Q: The target is the bacterial transcriptional regulator MraZ: MKFSGEYNVSIDLKGRVSIPASFRDELGQIYKSEGLVVTRYKKGLVAYPPSRWKEICANVLAMSPGPNREANLRNRIAPAKECSFNAQGRIQLPQSLREHAGLDKDVVVIGMFEKIEIWSQKAHALIAAESELMLDEDAQGQADLGF

The starting binder is a nanobody: QVQLQESGGGLVQPGGSLRLSCAASGFTFEDASMYWVRQAPEKGLEWVSTISYILESLYYKDSVKGRFTVSRDNAKNTLYLQMNSLKPEDAAQYYCAKFSLDDTGGPYLAILEKYRGQGTQVTVSS

Modelled complex:
């Protein structure tokens, strides 16, 4: 099963964000997990099941030593935090990740099939607009997909 | 007040190159996604390229991919479009633009038309 859906949620003053029940069910049923690993992704955040995160870390460590490997260690691996669900299905994001993504009050949690993304509502609105512009300029590509 | 001013257009032969510049002021340039759009005579506005702040990515219309390169210099508040291997179909008035959240509910090209400069003409002679 894969993560699907777009959810408008809130982040509280302690950095707690609700993870949609459908995503928690997928994590529990398929990945046997009661949490997520969250890290930086562009100007937002990305989250993975811990088992998928372990694979990602192994891939980074298998890279040849050098600037590219160090960049991944510094910018993707080191800032990552394993966040467990509380009784209400919320995770607590550390302040460094909240600041990176500019999270304040209105948050979008979105399933992108293989991963979960977390954005401020304003950032998500801009991404949606930018993405729609590209789709509008490729009408044949949309028709080929069935849209 | 947002101000955008394009320059660097001109006349070139097919296969030639031009570099367009866009001087920006009136907003925090380094935190803005920026766009290149163009308009040929009696045609609608056409998206060409995006440099996205949020997605940290560069996007190109398929017909210019591999020939055009968008870039920015945040210290100079300037957006660039390097155009190589120019074709007659690239001839157009070129505009830089930014997006505004205030108008996110409509046709997105119309929103970019609202926040663009005066343009610079690119002419490709056969």
């Amino acid at each position: 099963m894969k993560f699907s859906g777009e959810y408008n949620v809130s982040i509280d003053l302690k950095g707690r964000v609700s993870i949609p029940a459908s995503f928690r069910d997928e994590l529990g049923q398929i990945y046997k997990s009661e949490g997520l690993v969250v890290t930086r992704y562009k100007k937002g955040l990305v989250a993975y099941p811990p088992s998928r995160w372990k694979e990602i870390c192994a891939n980074v460590l298998a890279m040849s030593p050098g600037p590219n490997r160090e960049a991944n260690l510094r910018n993707r691996i080191a800032p990552a935090k394993e966040c467990s669900f509380n009784a209400q299905g919320r995770i607590q994001l550390p302040q460094s990740l909240r600041e990176h993504a500019g999270l304040d009050k209105d948050v979008v949690v979105i399933g992108m099939f293989e991963k979960i993304e977390i954005w401020s509502q304003k950032a998500h609105a801009l991404i949606a607009a930018e993405s729609e512009l590209m789709l509008d300029e490729d009408a044949q590509g949309q028709a080929d997909l069935g849209f | 007040q947002v101000q955008l001013q394009e320059s660097g257009g001109g006349l070139v032969q097919p296969g030639g190159s031009l570099r367009l510049s866009c001087a920006a002021s009136g907003f925090t340039f380094e935190d803005a996604s920026m766009y290149w759009v163009r308009q040929a005579p009696e045609k609608g506005l056409e998206w060409v390229s995006t440099i996205s702040y949020i997605l940290e990515s560069l996007y190109y219309k398929d017909s210019v991919k591999g020939r055009f390169t968008v870039s920015r210099d945040n210290a100079k508040n300037t957006l660039y479009l390097q155009m190589n291997s120019l074709k007659p179909e690239d001839a157009a008035q070129y505009y830089c633009a930014k997006f505004s959240l205030d108008d996110t509910g409509g046709p997105y090209l119309a929103i970019l038309e609202k926040y663009r400069g005066q343009g610079t003409q690119v002419t490709v002679s056969s």

Where do they meet?

A: Mainly along the target's helical stretch from Lys122 to Glu137, and at its loop residues Lys42 and Lys43. Of the nanobody's binding loops, CDR1 faces target Glu130, CDR2 spans the lysine loop and the helix, and CDR3 lies along the helix. Numbering is sequential along each chain, not by an antibody scheme. All structures and binding outcomes here are computed, not measured in a lab.

Q: The first variant has glutamate in place of Asp102, a CDR3 residue with no steady target contact. What would you anticipate for binding?

A: Essentially no predicted change. Glutamate keeps the charge and adds reach, but finds no lasting partner either. The parent sequence, meaning the best design so far, stays as it is.

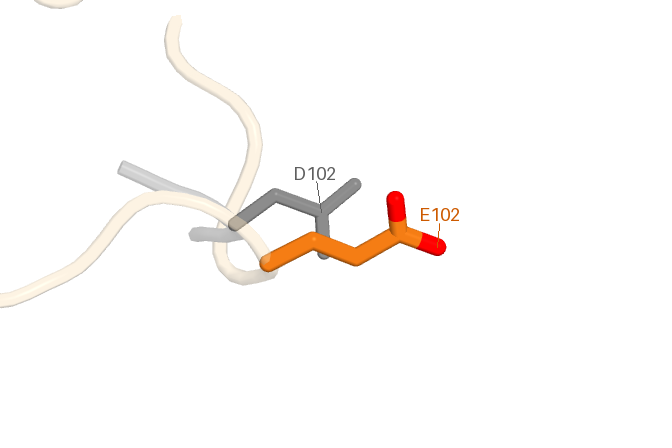
Glutamate (orange) in place of binder Asp102 (gray), with target residues, blue in other close-ups, too distant to be drawn. Throughout, dashed lines are the polar contacts of just the one model drawn; the description keeps to bonds found in a majority of the models.

Q: Leu101 in CDR3 rests against target Lys122 and Leu126. Would glycine in place of Leu101 make a stronger or weaker candidate?

A: Neither; it seems equivalent in the prediction, and leucine stays. Glycine gives up those contacts, which suggests they contribute little in this design.

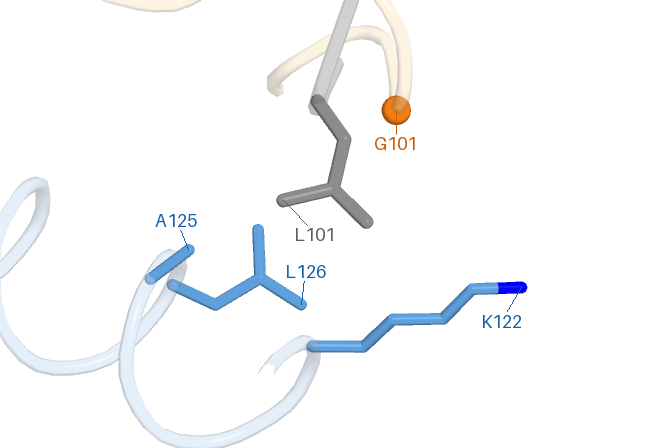
Glycine in place of binder Leu101, beside target Lys122, Ala125 and Leu126.

Q: Phe99 in CDR3 touches target Ala129. What verdict would you give valine in place of Phe99?

A: Favourable; predicted binding goes up, and the edit enters the parent sequence. Valine sits against target Leu126. Binder Asp102 gains a salt bridge to target Lys122, binder Leu101 shifts from target Leu126 to Ala123, and binder Leu109 leaves target Leu133. The smaller side chain may let CDR3 settle better along the helix.

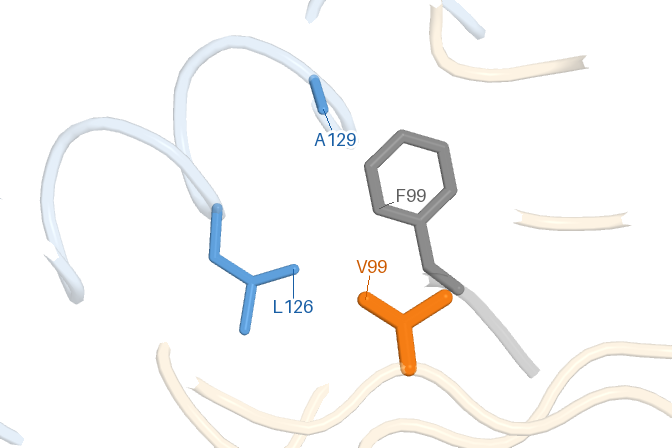
Valine in place of binder Phe99, with target Leu126 and Ala129.

Q: Take tyrosine in place of each of Ser33, Leu101 and Thr104. In CDR1, Ser33 hydrogen-bonds to target Glu130. In CDR3, Leu101 touches target Lys122 and Ala123, and Thr104 touches target Ala125 and Leu126. Is this a downgrade?

A: Yes, a large predicted downgrade, and the edits are dropped. The binder cannot be placed reliably, so its new contacts are unknown. The bulky rings may crowd the helix, but this variant cannot single out one edit.

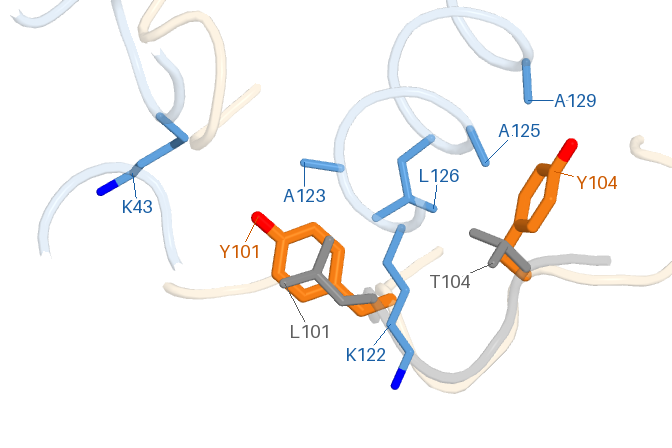
Tyrosines in place of binder Leu101 and Thr104, with target residues including Lys122, Ala123, Ala125 and Leu126.

Q: Ser52 in CDR2 also hydrogen-bonds to target Glu130. Which way does binding move with lysine in place of Ser52?

A: Sharply downward in the prediction, with no dependable bound arrangement, so serine stays. Lysine complements glutamate in charge, but is probably too long for a space where a short hydroxyl side chain already reaches.

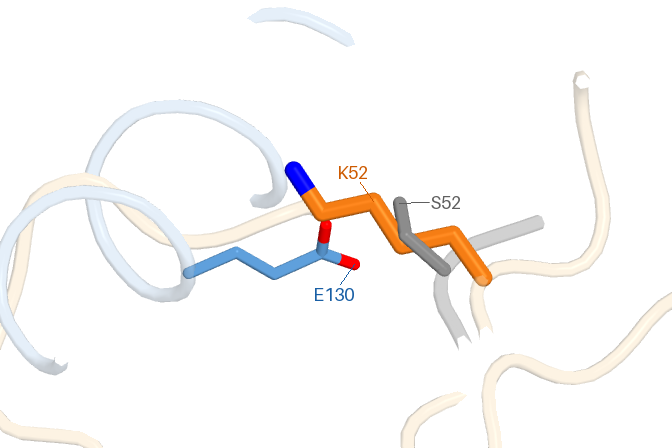
Lysine in place of binder Ser52, overlaid on the earlier design's pose beside target Glu130.

Q: Tyr108 in CDR3 now lies against target Leu133 and Asp136, hydrogen-bonding to the latter. What does leucine in place of Tyr108 do to affinity?

A: It raises predicted affinity, and the edit is carried forward. Leucine meets target Ala129 and Leu133, while binder Tyr35 gains a hydrogen bond to target Glu130. An aliphatic side chain seems to suit this nonpolar patch well enough to outweigh losing tyrosine's hydrogen bond.

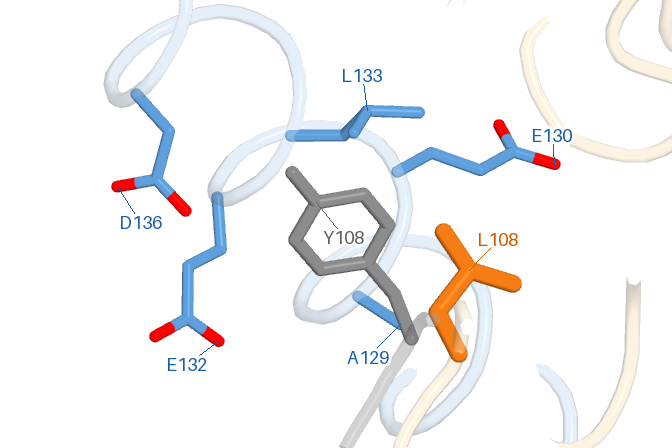
Leucine in place of binder Tyr108, with target Ala129, Glu130, Glu132, Leu133 and Asp136.

Q: Glu56 in CDR2 lies against target Lys42 and Lys43, forming a salt bridge with the latter. What would you anticipate from asparagine in place of Glu56?

A: A decline in modelled binding, so glutamate stays. Asparagine makes no lasting target contact, and binder Tyr35 loses its hydrogen bond to target Glu130. Removing a negative charge beside the lysines is a likely cause.

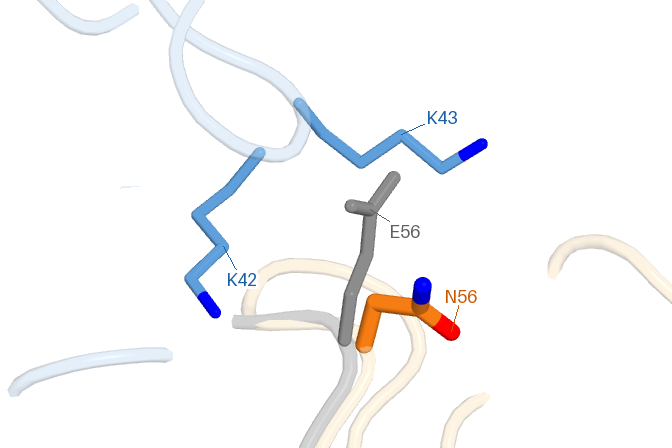
Asparagine in place of binder Glu56, with target Lys42 and Lys43.

Q: Consider tryptophan in place of Tyr53, glutamate in place of Ile54 and tyrosine in place of Leu101. In CDR2, Tyr53 touches target Lys43, while Ile54 shares a backbone hydrogen bond with that lysine and nestles among target Lys43, Trp119, Ala123, Leu126 and Ile127. Binder Leu101 touches target Lys122 and Ala123. Stronger or weaker?

A: Much weaker, the prediction suggests, and none is kept. Binder Trp53 still meets target Lys43, binder Tyr101 meets target Lys122 and Leu126, and binder Tyr35 adds contact with target Glu130. Binder Glu54 keeps the backbone bond, but its packing shrinks to target Ala123 and Ile127, and its charge lies near target Glu130. An acid in a greasy patch beside another acid is a plausible cause, though that edit is not isolated.

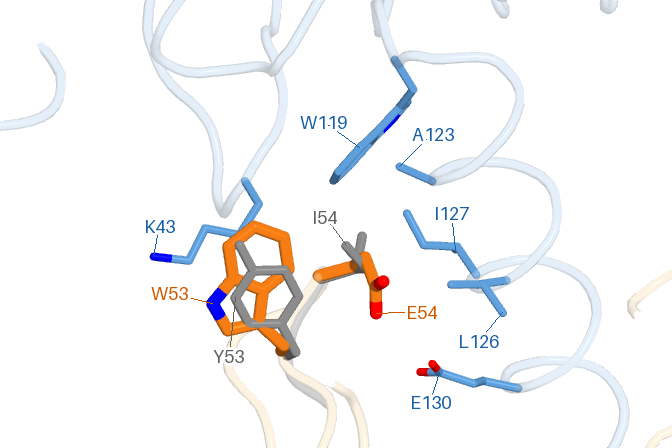
Glutamate in place of binder Ile54 and tryptophan in place of binder Tyr53, with target Lys43, Trp119, Ala123, Leu126, Ile127 and Glu130.

Q: Glu30 in CDR1 has no consistent contact with the target. What is your verdict on serine in place of Glu30?

A: Neutral; computed binding is flat, and the parent sequence stands. Serine does not engage the target either, so the lost charge probably matters little.

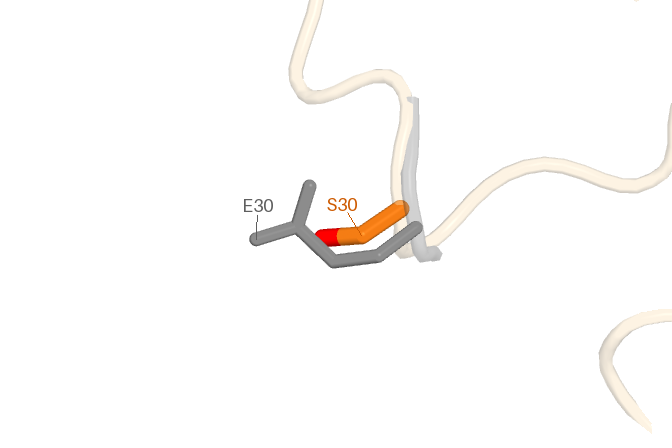
Serine in place of binder Glu30, with no target residue near enough to draw.

Q: Tyr35 in CDR1 hydrogen-bonds to target Glu130 and leans on target Leu133. Should glutamate in place of Tyr35 be considered a downgrade?

A: Yes, a severe one in the prediction, so tyrosine stays. No trustworthy pose emerges. The edit probably sets a repelling charge where target Glu130 had a hydrogen-bond donor, besides removing the ring's packing surface.

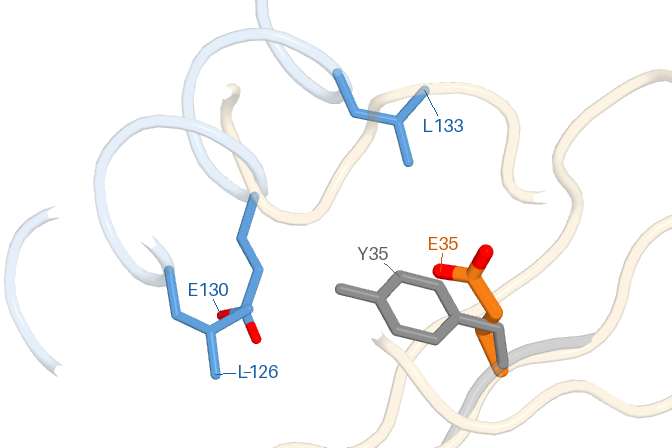
Glutamate in place of binder Tyr35, overlaid on the earlier design's pose with target Leu126, Glu130 and Leu133.

Q: Binder Leu101 still touches target Lys122 and Ala123. In which direction does histidine in place of Leu101 take binding?

A: Downward: predicted binding deteriorates, and leucine stays. Histidine only grazes those residues. Since glycine is tolerated in the starting design, lost contact alone is a poor explanation; a rigid, polar ring may be awkward here.

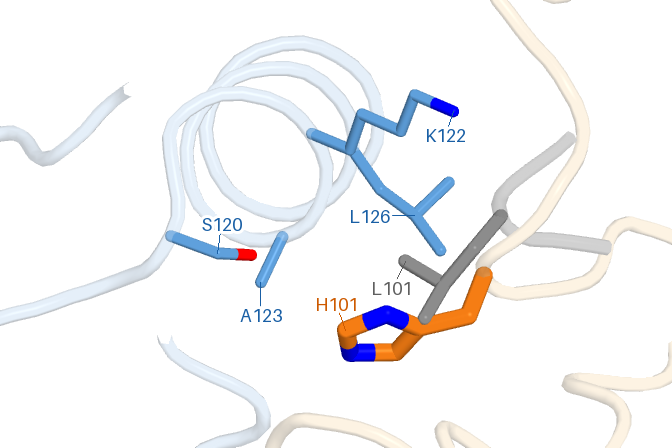
Histidine in place of binder Leu101, with target Ser120, Lys122, Ala123 and Leu126.

Q: In the current parent sequence, Thr104 in CDR3 has no stable target contact. What does valine in place of Thr104 do to affinity?

A: Nothing meaningful; expected affinity holds steady, and the variant is set aside. Valine, with a methyl where threonine has a hydroxyl, reaches target Ala125 and Leu126, and binder Leu109 regains target Leu133. The contacts do not explain why no benefit follows.

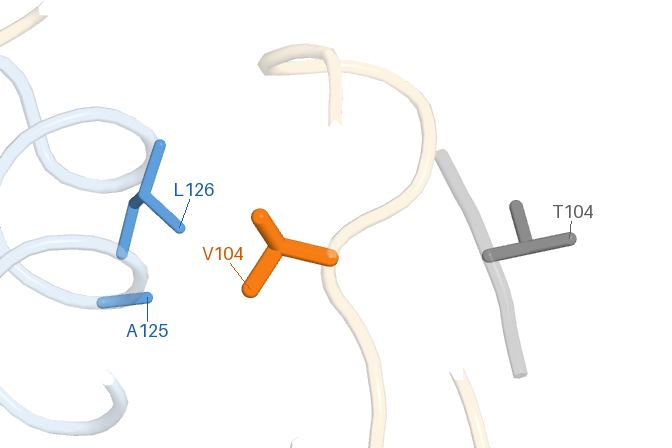
Valine in place of binder Thr104 near target Ala125 and Leu126, with the old binder overlaid on the new pose.

Q: Now combine valine in place of Ile54, valine in place of Thr104 and methionine in place of Leu109. Binder Ile54 has its backbone bond to target Lys43 and its nonpolar cluster, while neither CDR3 residue steadily touches the target. Your verdict?

A: Favourable; modelled binding goes up, and this becomes the parent sequence. Binder Val54 keeps the backbone bond and target Ala123, Leu126 and Ile127, giving up packing against target Lys43 and Trp119. Binder Val104 covers target Ala125 and Leu126, binder Met109 reaches target Leu133, and binder Tyr35 and Leu108 both settle against target Glu130. Together the edits may fit the helix more snugly. None earns individual credit, and the edit at 104 is neutral alone.

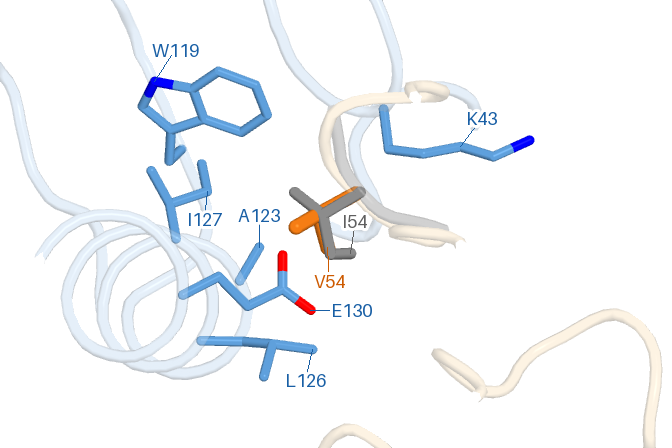
Valine in place of binder Ile54, with target Lys43, Trp119, Ala123, Leu126, Ile127 and Glu130.

Q: Binder Asp102 now has a salt bridge to target Lys122. What would you anticipate from glutamate in place of Asp102 in this setting?

A: Essentially no change in predicted binding, so aspartate stays. Glutamate loses the bridge and finds no replacement, suggesting that this charge pair adds little.

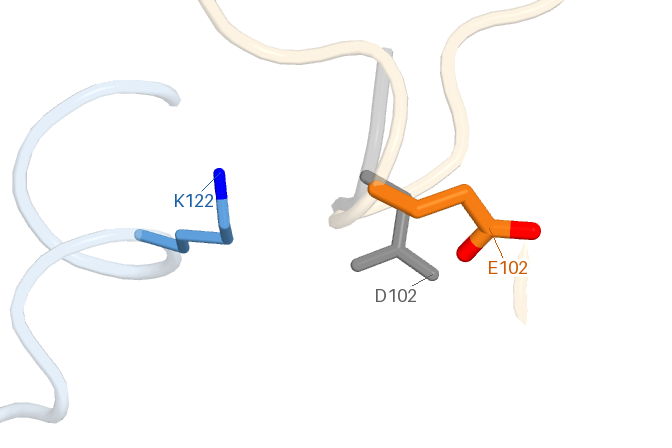
Glutamate in place of binder Asp102, with target Lys122.

Q: Binder Ser33 still hydrogen-bonds to target Glu130. Would phenylalanine in place of Ser33 make a stronger or weaker candidate?

A: Far weaker, it seems from the prediction, and serine stays. The variant has no reliable placement on the target. Phenylalanine lacks the hydroxyl and probably does not fit. Crowding would also be consistent with the earlier variant carrying tyrosine here.

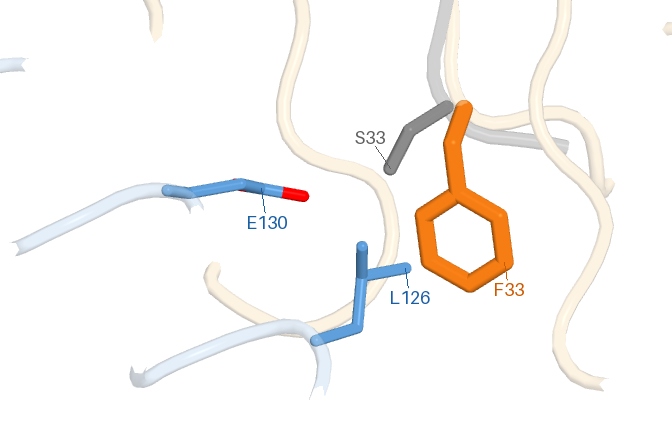
Phenylalanine in place of binder Ser33, with target Leu126 and Glu130.

Q: Binder Glu56 still touches target Lys42 and forms a salt bridge with target Lys43. Which way does binding go with tyrosine in place of Glu56?

A: Downward: computed binding deteriorates, so glutamate is retained. Tyrosine touches both lysines and hydrogen-bonds to target Lys43, but the salt bridge is gone, and binder Val104 loses target Ala125. As asparagine also falls short, the charge seems to matter.

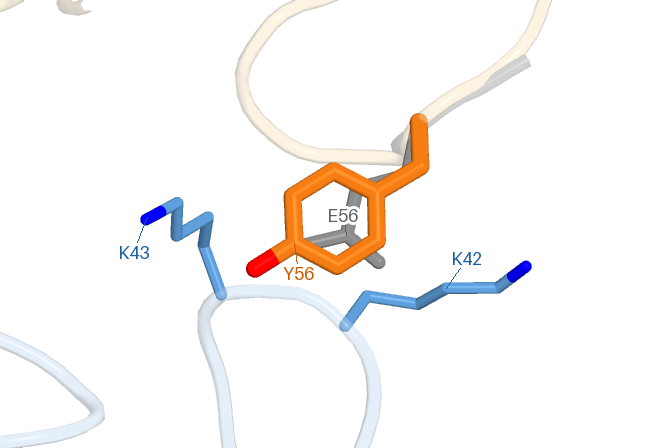
Tyrosine in place of binder Glu56, with target Lys42 and Lys43.

Q: Tyr59 in CDR2 rests on target Met134. Is valine in place of Tyr59 a downgrade?

A: No, essentially a lateral move in the prediction, and tyrosine stays. Valine also touches target Met134, so a modest nonpolar surface may be enough.

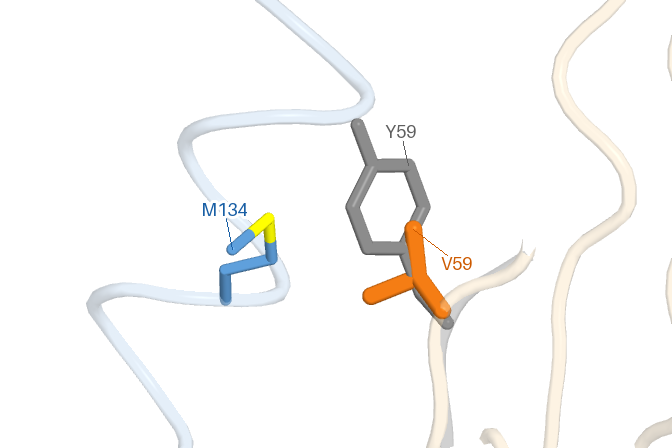
Valine in place of binder Tyr59, with target Met134.

Q: Which design is best overall?

A: The one with valine in place of each of Ile54, Phe99 and Thr104, leucine in place of Tyr108 and methionine in place of Leu109. Its predicted binding is far better than the start's, and its interface is modelled with confidence, though whether it really binds is unknown.

Its sequence is: QVQLQESGGGLVQPGGSLRLSCAASGFTFEDASMYWVRQAPEKGLEWVSTISYVLESLYYKDSVKGRFTVSRDNAKNTLYLQMNSLKPEDAAQYYCAKVSLDDVGGPLMAILEKYRGQGTQVTVSS

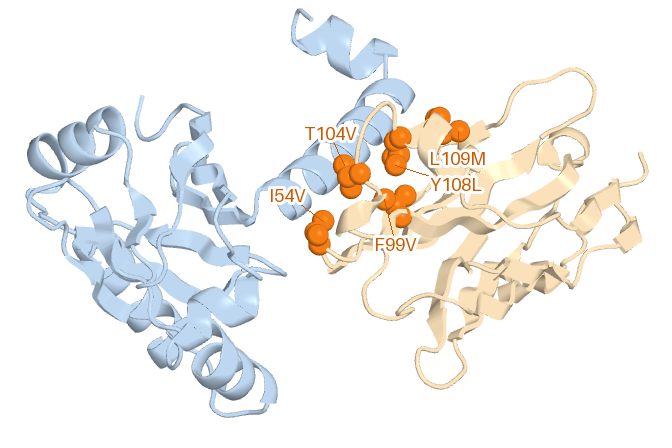
The whole final complex, with the target pale blue, the binder pale orange and side chains that differ from the start as orange spheres.

Q: What does this target want from a binder?

A: Around target Glu130, the predictions favour hydroxyl donors: small serines at binder positions 33 and 52, and tyrosine at 35. At the target's lysine loop, they favour glutamate at binder position 56, alongside backbone hydrogen bonds from 54 and 55.

Along the helix, they favour moderately sized nonpolar side chains. The clearest cases are binder Val99 against target Leu126 and binder Leu108 against target Ala129 and Leu133. Binder Val54, Val104 and Met109 are supported only as a group, while positions 30, 59 and 102 tolerate the edits tried.

They argue against bulk at binder positions 33 and 52, a neutral residue at 56, histidine at 101, and an acid near target Glu130, whether at binder position 35 or, less certainly, 54.